Biochemist: The target is a type II toxin-antitoxin system HicA family toxin from unclassified Candidatus Micrarchaeota: MGDKLPQISGRELIRVLGKIGIVPVAQRGSHVKLRGYYKEQLRYTTIPVHSNEDLPCGVIKAVLGDLGISRDEFFKLLE

The starting nanobody, numbered sequentially, is: QVQLQESGGGLVQPGGSLRLSCAASGSDISNYVMGWYRQAPGKQREQVATITYDGDTFYADSVKGRFTISRDNAKNTVYLQMNSLKPEDTAVYYCNANWDDERGRIEESWGQGTQVTVSS

In silico complex, binder last:
């Protein structure tokens, strides 16, 4: 991976995604499933929530891929 | 199937407080993701607060610091404490329950809604 994604926790990522209407809809163990419309498509992803630990970069990238969110769009949501 | 009944809405002055309740029946909500949503006239329904069954909470930016979602699984009930109310909070508030069924599909149920009006 070239540039590093920001260090954020699962809880913080869920909060950020809530800004665009992607919200928790189920939980199994430490994994929270999210659902919402983005770019006129219904999207799903799953985010592990382990206290306030930062997510591995690979998990963040997988979440953004599931949702169709570009890196530039993601940094804009973090503002 | 879970049935949800909201209560506690009403008319309140700006700066006031209300506590909404959502009583669930027909199923135990202990394993459900519960939430409050609101819809103002002519607007899309928006998330207000969500609580996972482990007790993690998530809020819309517009209400963070003012609203608190909580659950009492023994009473099969979810609450929304709304403080420092603003006219912009005027809406119908809906309780929502979400869960995975045994096939992995997301199921959901909605209450009928309770009106909150914040007016000077």
């Amino acid at each position: 991976m070239g540039d590093k994604l920001p260090q954020i926790s699962g809880r913080e990522l869920i909060r950020v995604l809530g800004k665009i209407g992607i919200v928790p809809v189920a939980q199994r163990g430490s994994h929270v499933k999210l659902r919402g419309y983005y770019k006129e498509q219904l999207r799903y992803t799953t985010i592990p929530v382990h206290s306030n630990e930062d997510l591995p970069c690979g998990v963040i990238k997988a979440v953004l891929g599931d949702l169709g969110i570009s890196r530039d769009e993601f940094f804009k949501l973090l503002e | 199937q879970v049935q949800l009944q909201e209560s506690g809405g009403g008319l309140v002055q700006p700066g006031g407080s209300l506590r909404l309740s959502c009583a669930a029946s027909g199923s135990d909500i202990s394993n459900y993701v519960m939430g409050w949503y609101r819809q103002a006239p002519g607007k899309q329904r928006e998330q207000v607060a969500t609580i996972t069954y482990d007790g993690d909470t998530f809020y819309a930016d517009s209400v963070k610091g003012r609203f608190t979602i909580s659950r009492d699984n023994a009473k099969n009930t979810v609450y929304l404490q709304m403080n420092s109310l603003k006219p912009e909070d005027t809406a119908v508030y809906y309780c929502n329950a979400n869960w995975d069924d045994e096939r992995g599909r997301i199921e959901e149920s909605w209450g009928q809604g309770t009106q909150v009006t914040v007016s000077s």

Structural biologist: Every structure and binding effect here is computed, not measured.

Biochemist: With that nanobody as the template, is T50P/D100G a gain-of-affinity change?

Structural biologist: No, predicted affinity falls sharply. In the template, CDR2's T50 rests on target P24, and CDR3's D100 forms salt bridges with target R28 and K33. The mutant has no reliable pose. Proline may distort the backbone and glycine gives up the charge, but their effects can't be separated.

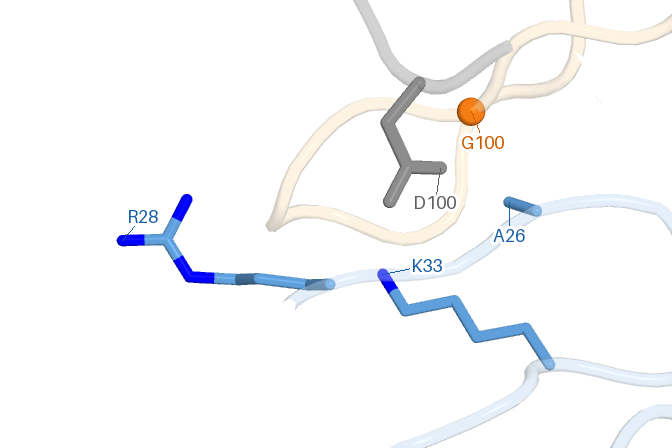
D100G near target A26, R28 and K33, with the old side chain gray, the new one orange and target residues blue. Here and below, any dashes link polar atoms that lie close in one sampled model; the description keeps to bonds found in a majority of the models.

Biochemist: Suppose someone swapped in F58R/I106V. Would that be an upgrade?

Structural biologist: No, a large predicted downgrade, with no dependable pose. CDR2's F58 normally lies against target R11, I14 and P24, and CDR3's I106 against target V25 and K33. Arginine would replace an aromatic ring with positive charge beside a basic helix, a plausible source of trouble.

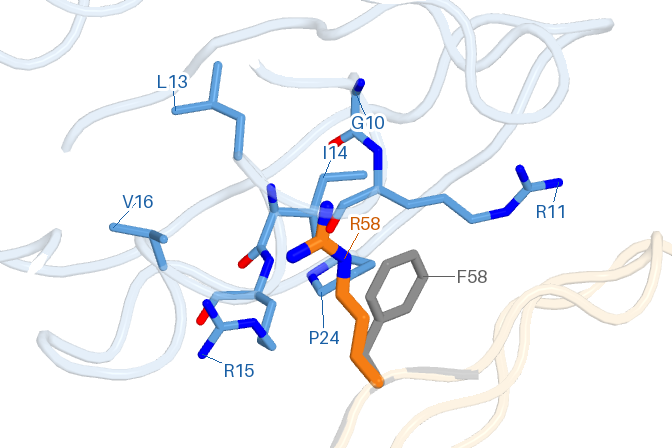
F58R overlaid on the template's pose, near target R11, I14, R15 and P24.

Biochemist: Before I put T50D/D56Y on the order sheet, does it hurt binding?

Structural biologist: No, it's predicted to be essentially neutral. Binder D50 still touches target P24. In CDR2, Y56 gives up aspartate's salt bridge to target R11 but lies against target R11, V49 and S51, hydrogen-bonding to the S51 backbone. The added surface may offset the lost charge.

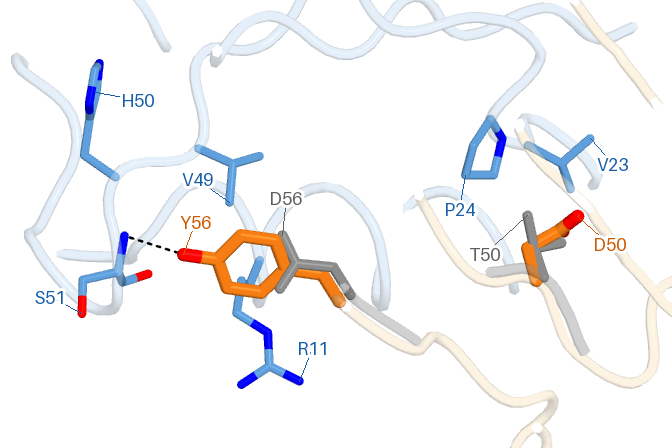
T50D/D56Y with target R11, P24, V49 and S51.

Biochemist: With Y53F/F58W, does the binder become less sticky?

Structural biologist: Yes, less sticky in the model, and its placement becomes uncertain. CDR2's Y53 contacts target Q27 and hydrogen-bonds to the backbones or side chains of that stretch, reaching target G29. Phenylalanine lacks its hydroxyl, while tryptophan may crowd the site beside target I14. Either could be responsible.

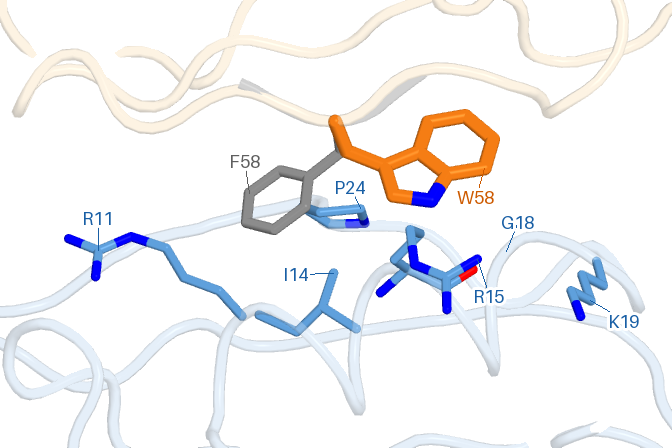
F58W overlaid on the template's pose, near target R11, I14, R15 and P24.

Biochemist: Does D101N/E108D gain affinity?

Structural biologist: No, predicted affinity is about unchanged. Both sit in CDR3. D101 only grazes target R28, and N101 makes no lasting contact. The shorter D108 keeps the salt bridge to target R35, so either acid seems to serve. Binder D100 also stops packing against target R28.

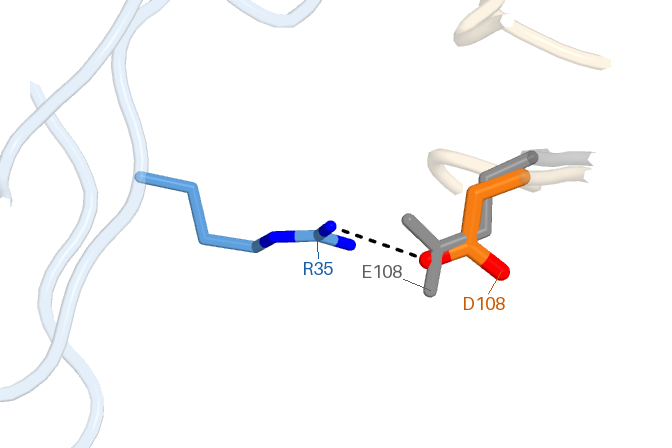
E108D with target R35.

Biochemist: Would I106V alone be an upgrade?

Structural biologist: No, more of a wash, as modelled. The smaller hydrophobic side chain stays on target V25 and trades target K33 for Y44. That points to F58R as the likely cause of the earlier double mutant's drop.

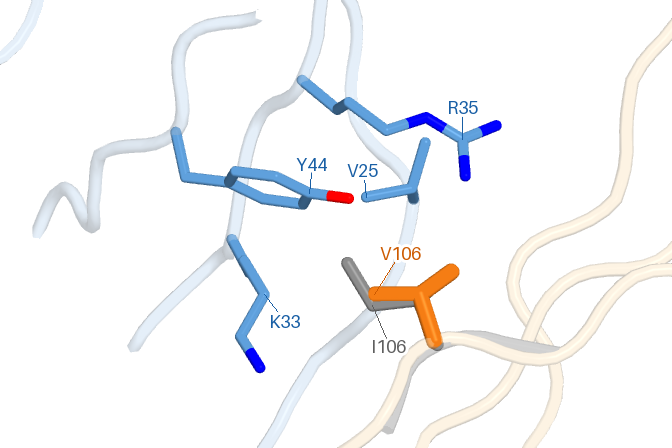
I106V with target V25, K33 and Y44.

Biochemist: Before I order N98D/D100R, does it hurt binding?

Structural biologist: Yes, predicted binding suffers badly, and no convincing pose emerges. CDR3's N98 sits against target V25, where a charge could be costly to bury. Binder R100 would face target R28 and K33, turning attraction into repulsion. Both are reasonable suspects.

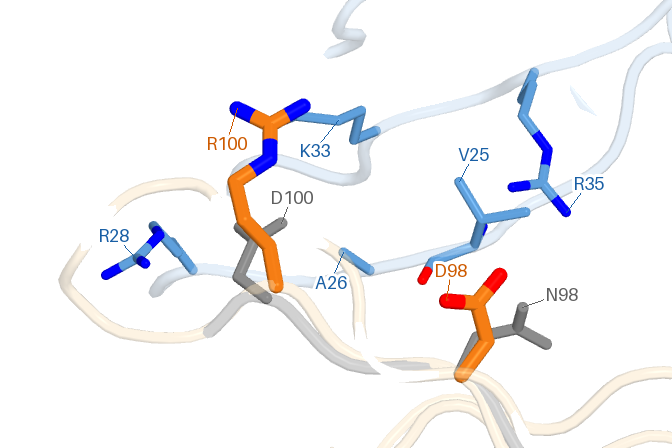
N98D/D100R overlaid on the template's pose, near target V25, R28 and K33.

Biochemist: Is D54S/D100F less sticky?

Structural biologist: No, it's predicted to be about equally sticky. CDR2's S54 keeps a hydrogen bond to target Q27 and adds one through the backbone. Binder F100 loses both salt bridges but spreads over target A26, Q27, R28 and K33. Packing against those long side chains can apparently stand in for charge pairing.

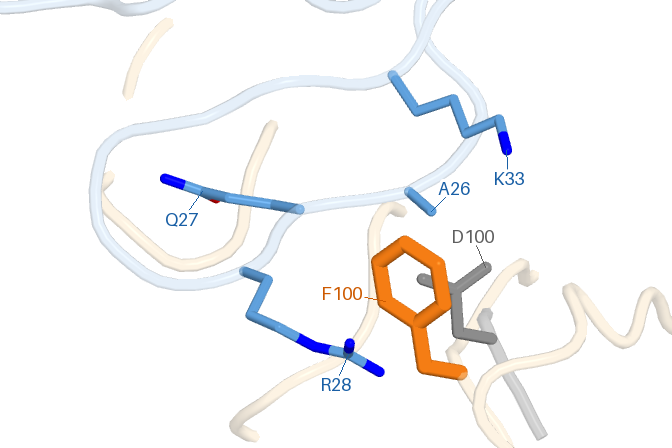
D100F with target A26, Q27, R28 and K33.

Biochemist: Is D56E a gain-of-affinity substitution?

Structural biologist: No, computed affinity hardly moves. Glutamate keeps both the packing and the salt bridge with target R11. That arginine is flexible and can probably meet an acid of either length.

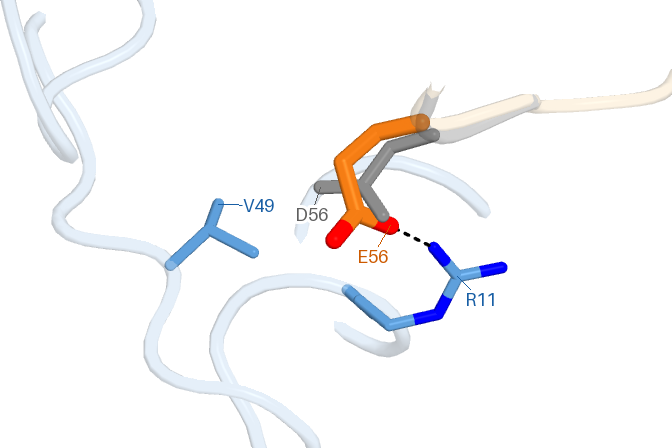
D56E with target R11 and V49.

Biochemist: Suppose we swapped in D56G/I106Y. An upgrade?

Structural biologist: No, a predicted downgrade, without a trustworthy pose. Glycine leaves no side chain to meet target R11, and tyrosine may be too bulky where isoleucine fits against target V25 and K33. This pair doesn't show which matters more.

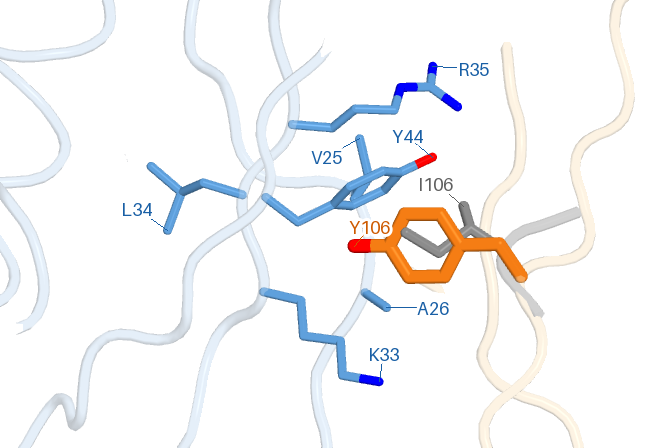
I106Y near target V25, K33, R35 and Y44.

Biochemist: If D56Y/G104R goes on the order sheet, should I expect weaker binding?

Structural biologist: No, the prediction is essentially neutral. Binder Y56 again trades the salt bridge for packing, now against target R11, Q27 and V49, with a hydrogen bond to the V49 backbone. CDR3's G104 only brushes target R28 and K33, and R104 finds no steady partner. Binder Y53 loses its hydrogen bonds to target Q27 and G29, so those seem dispensable here.

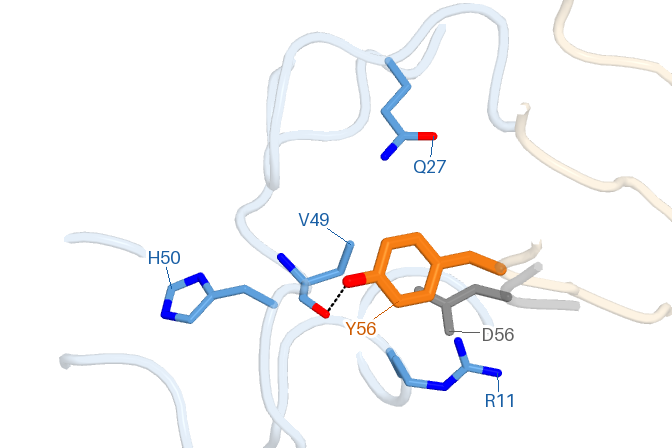
D56Y with target R11, Q27 and V49.

Biochemist: Does V33F/D100S make the binder less sticky?

Structural biologist: No, about equally sticky in the model. CDR1's F33 keeps valine's contacts with target P24, V25 and A26 and adds Q27, while binder S100 loses the salt bridges. Binder Q47, T57 and N98 gain hydrogen bonds to target P24, R15 and V25 respectively, but binder T50, D54 and N98 each lose a contact. The changes seem to cancel.

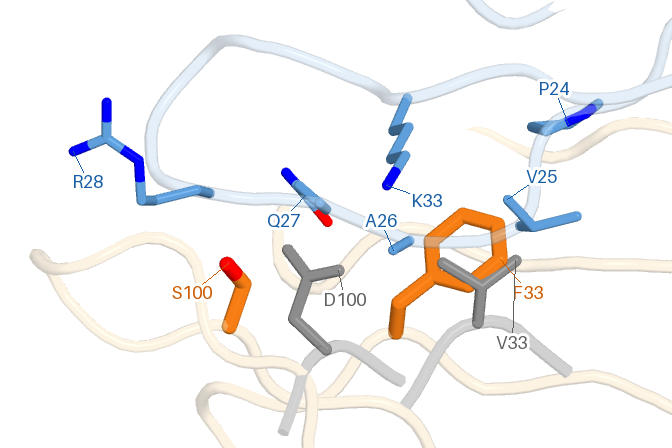
V33F/D100S with target P24, V25, A26, Q27, R28 and K33.

Biochemist: Does D54N/G104P improve affinity?

Structural biologist: No, it reduces predicted affinity. Binder N54 still touches target Q27 but loses the hydrogen bond. Binder P104 just skims target K33, and binder D100 no longer packs against target R28. The missing bond could matter, or proline could be restricting CDR3.

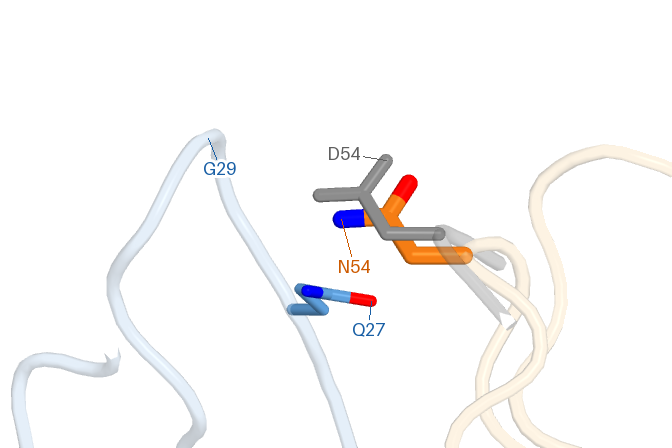
D54N with target Q27 and G29.

Biochemist: Would swapping in F58D/G104N be an upgrade?

Structural biologist: No, a steep predicted downgrade, with no credible pose. An acid might seem suited to target R11, but it can't replace a ring's packing against target I14 and P24. G104N may contribute, though arginine was tolerated there, and every mutant replacing binder F58 has fared worse.

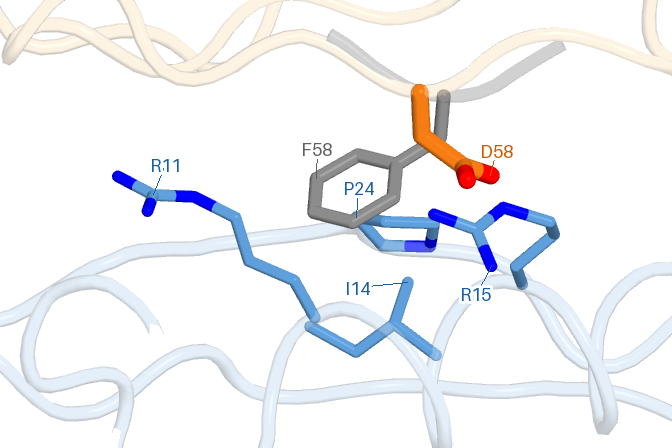
F58D near target R11, I14, R15 and P24.

Biochemist: Before I order N98S/D100E, does it hurt binding?

Structural biologist: No, it's predicted to help greatly, and it becomes the template. Binder S98 stays against target V25 and adds a hydrogen bond to its backbone. Binder W99 gains a backbone-to-backbone bond with the same residue, while E100 keeps the salt bridges to target R28 and K33. The smaller serine and longer acid may together let CDR3 settle against the target strand, but neither is isolated.

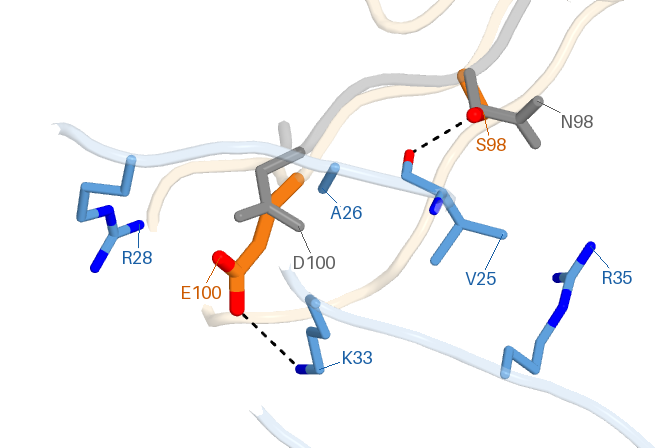
N98S/D100E with target V25, A26, R28 and K33.

Biochemist: On that template, does D54G make the binder less sticky?

Structural biologist: No, predicted stickiness is about the same, so D54 stays. Glycine hydrogen-bonds to target Q27 through its backbone, apparently replacing the side chain's bond. Binder Y37, D61 and I106 gain contacts with target V23, R15 and Y44 respectively, without a clear net benefit.

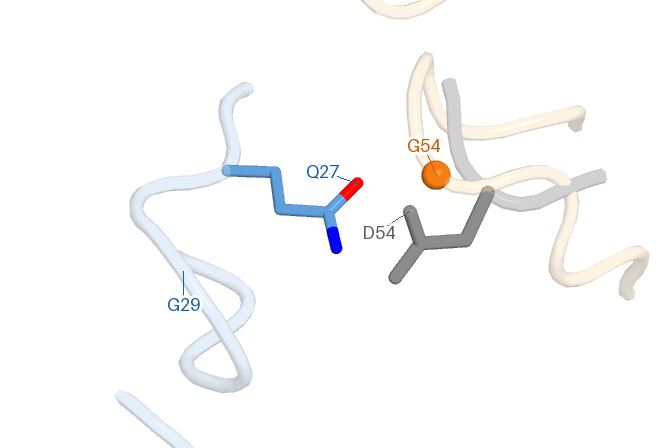
D54G with target Q27 and G29.

Biochemist: Is T52L/E108D a gain-of-affinity change?

Structural biologist: Yes, predicted affinity improves, and both mutations join the template. CDR2's T52 scarcely reaches target Q27 by now, whereas leucine nestles against target P24, Q27 and V32. Binder D108 keeps its salt bridge to target R35. Binder D61 pairs with target R15 and I106 reaches target Y44, though binder G104 loses a backbone bond to target K33. Leucine's nonpolar packing is the likelier cause, since E108D appeared in a neutral pair earlier.

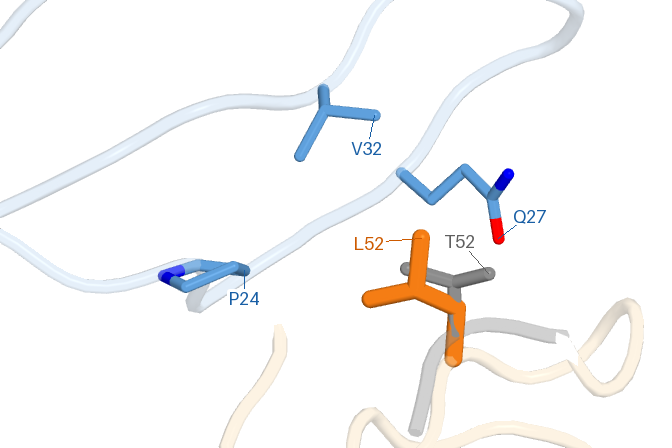
T52L with target P24, Q27 and V32.

Biochemist: Suppose someone swapped in Y53P. Would that be an upgrade?

Structural biologist: Yes, a predicted upgrade, and it's kept. Proline stays against target Q27 but loses tyrosine's backbone hydrogen bond to it. Neighbouring binder D54 gains such a bond, along with packing on that glutamine. Proline may hold the CDR2 turn in a shape that presents D54 well.

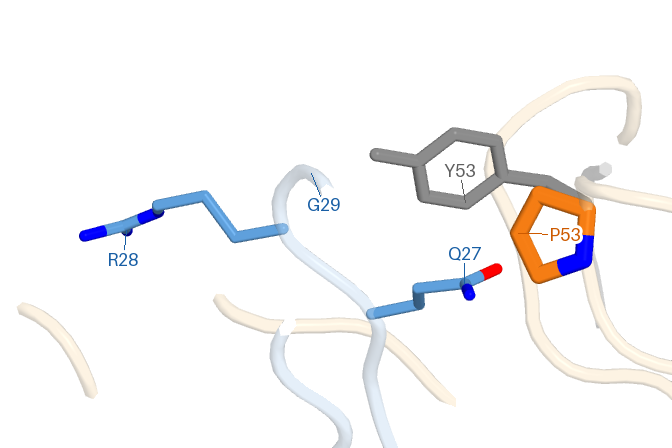
Y53P with target Q27, R28 and G29.

Biochemist: Which design is best overall?

Structural biologist: The one carrying T52L/Y53P/N98S/D100E/E108D, with a confidently modelled interface and much better predicted binding than the start: QVQLQESGGGLVQPGGSLRLSCAASGSDISNYVMGWYRQAPGKQREQVATILPDGDTFYADSVKGRFTISRDNAKNTVYLQMNSLKPEDTAVYYCNASWEDERGRIEDSWGQGTQVTVSS

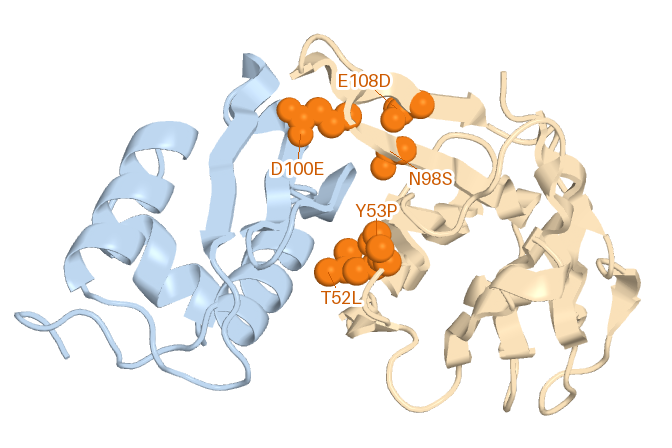
The final complex, with the target pale blue, the binder pale orange and side chains that differ from the start as orange spheres.

Biochemist: What does this target want from a binder?

Structural biologist: The predictions favor close packing along the target strand from V23 to R28. Binder V33 and L52 supply nonpolar contacts, small polar S98 and the W99 backbone hydrogen-bond to target V25, and P53 and D54 meet target Q27. They also favor phenylalanine at binder 58, against target R11 and I14, and a medium-sized hydrophobic residue at binder 106.

Around that core, binder acids suit the target's basic residues: D56 with R11, D61 with R15, E100 with R28 and K33, and D108 with R35. Aromatic packing can apparently substitute at binder 56 or 100.

The predictions argue against replacing binder F58, especially with a charged residue. From paired mutations only, they also caution against arginine at binder 100, aspartate at 98, tyrosine at 106, glycine at 56 or 100, and proline at 50 or 104, even though proline suits position 53.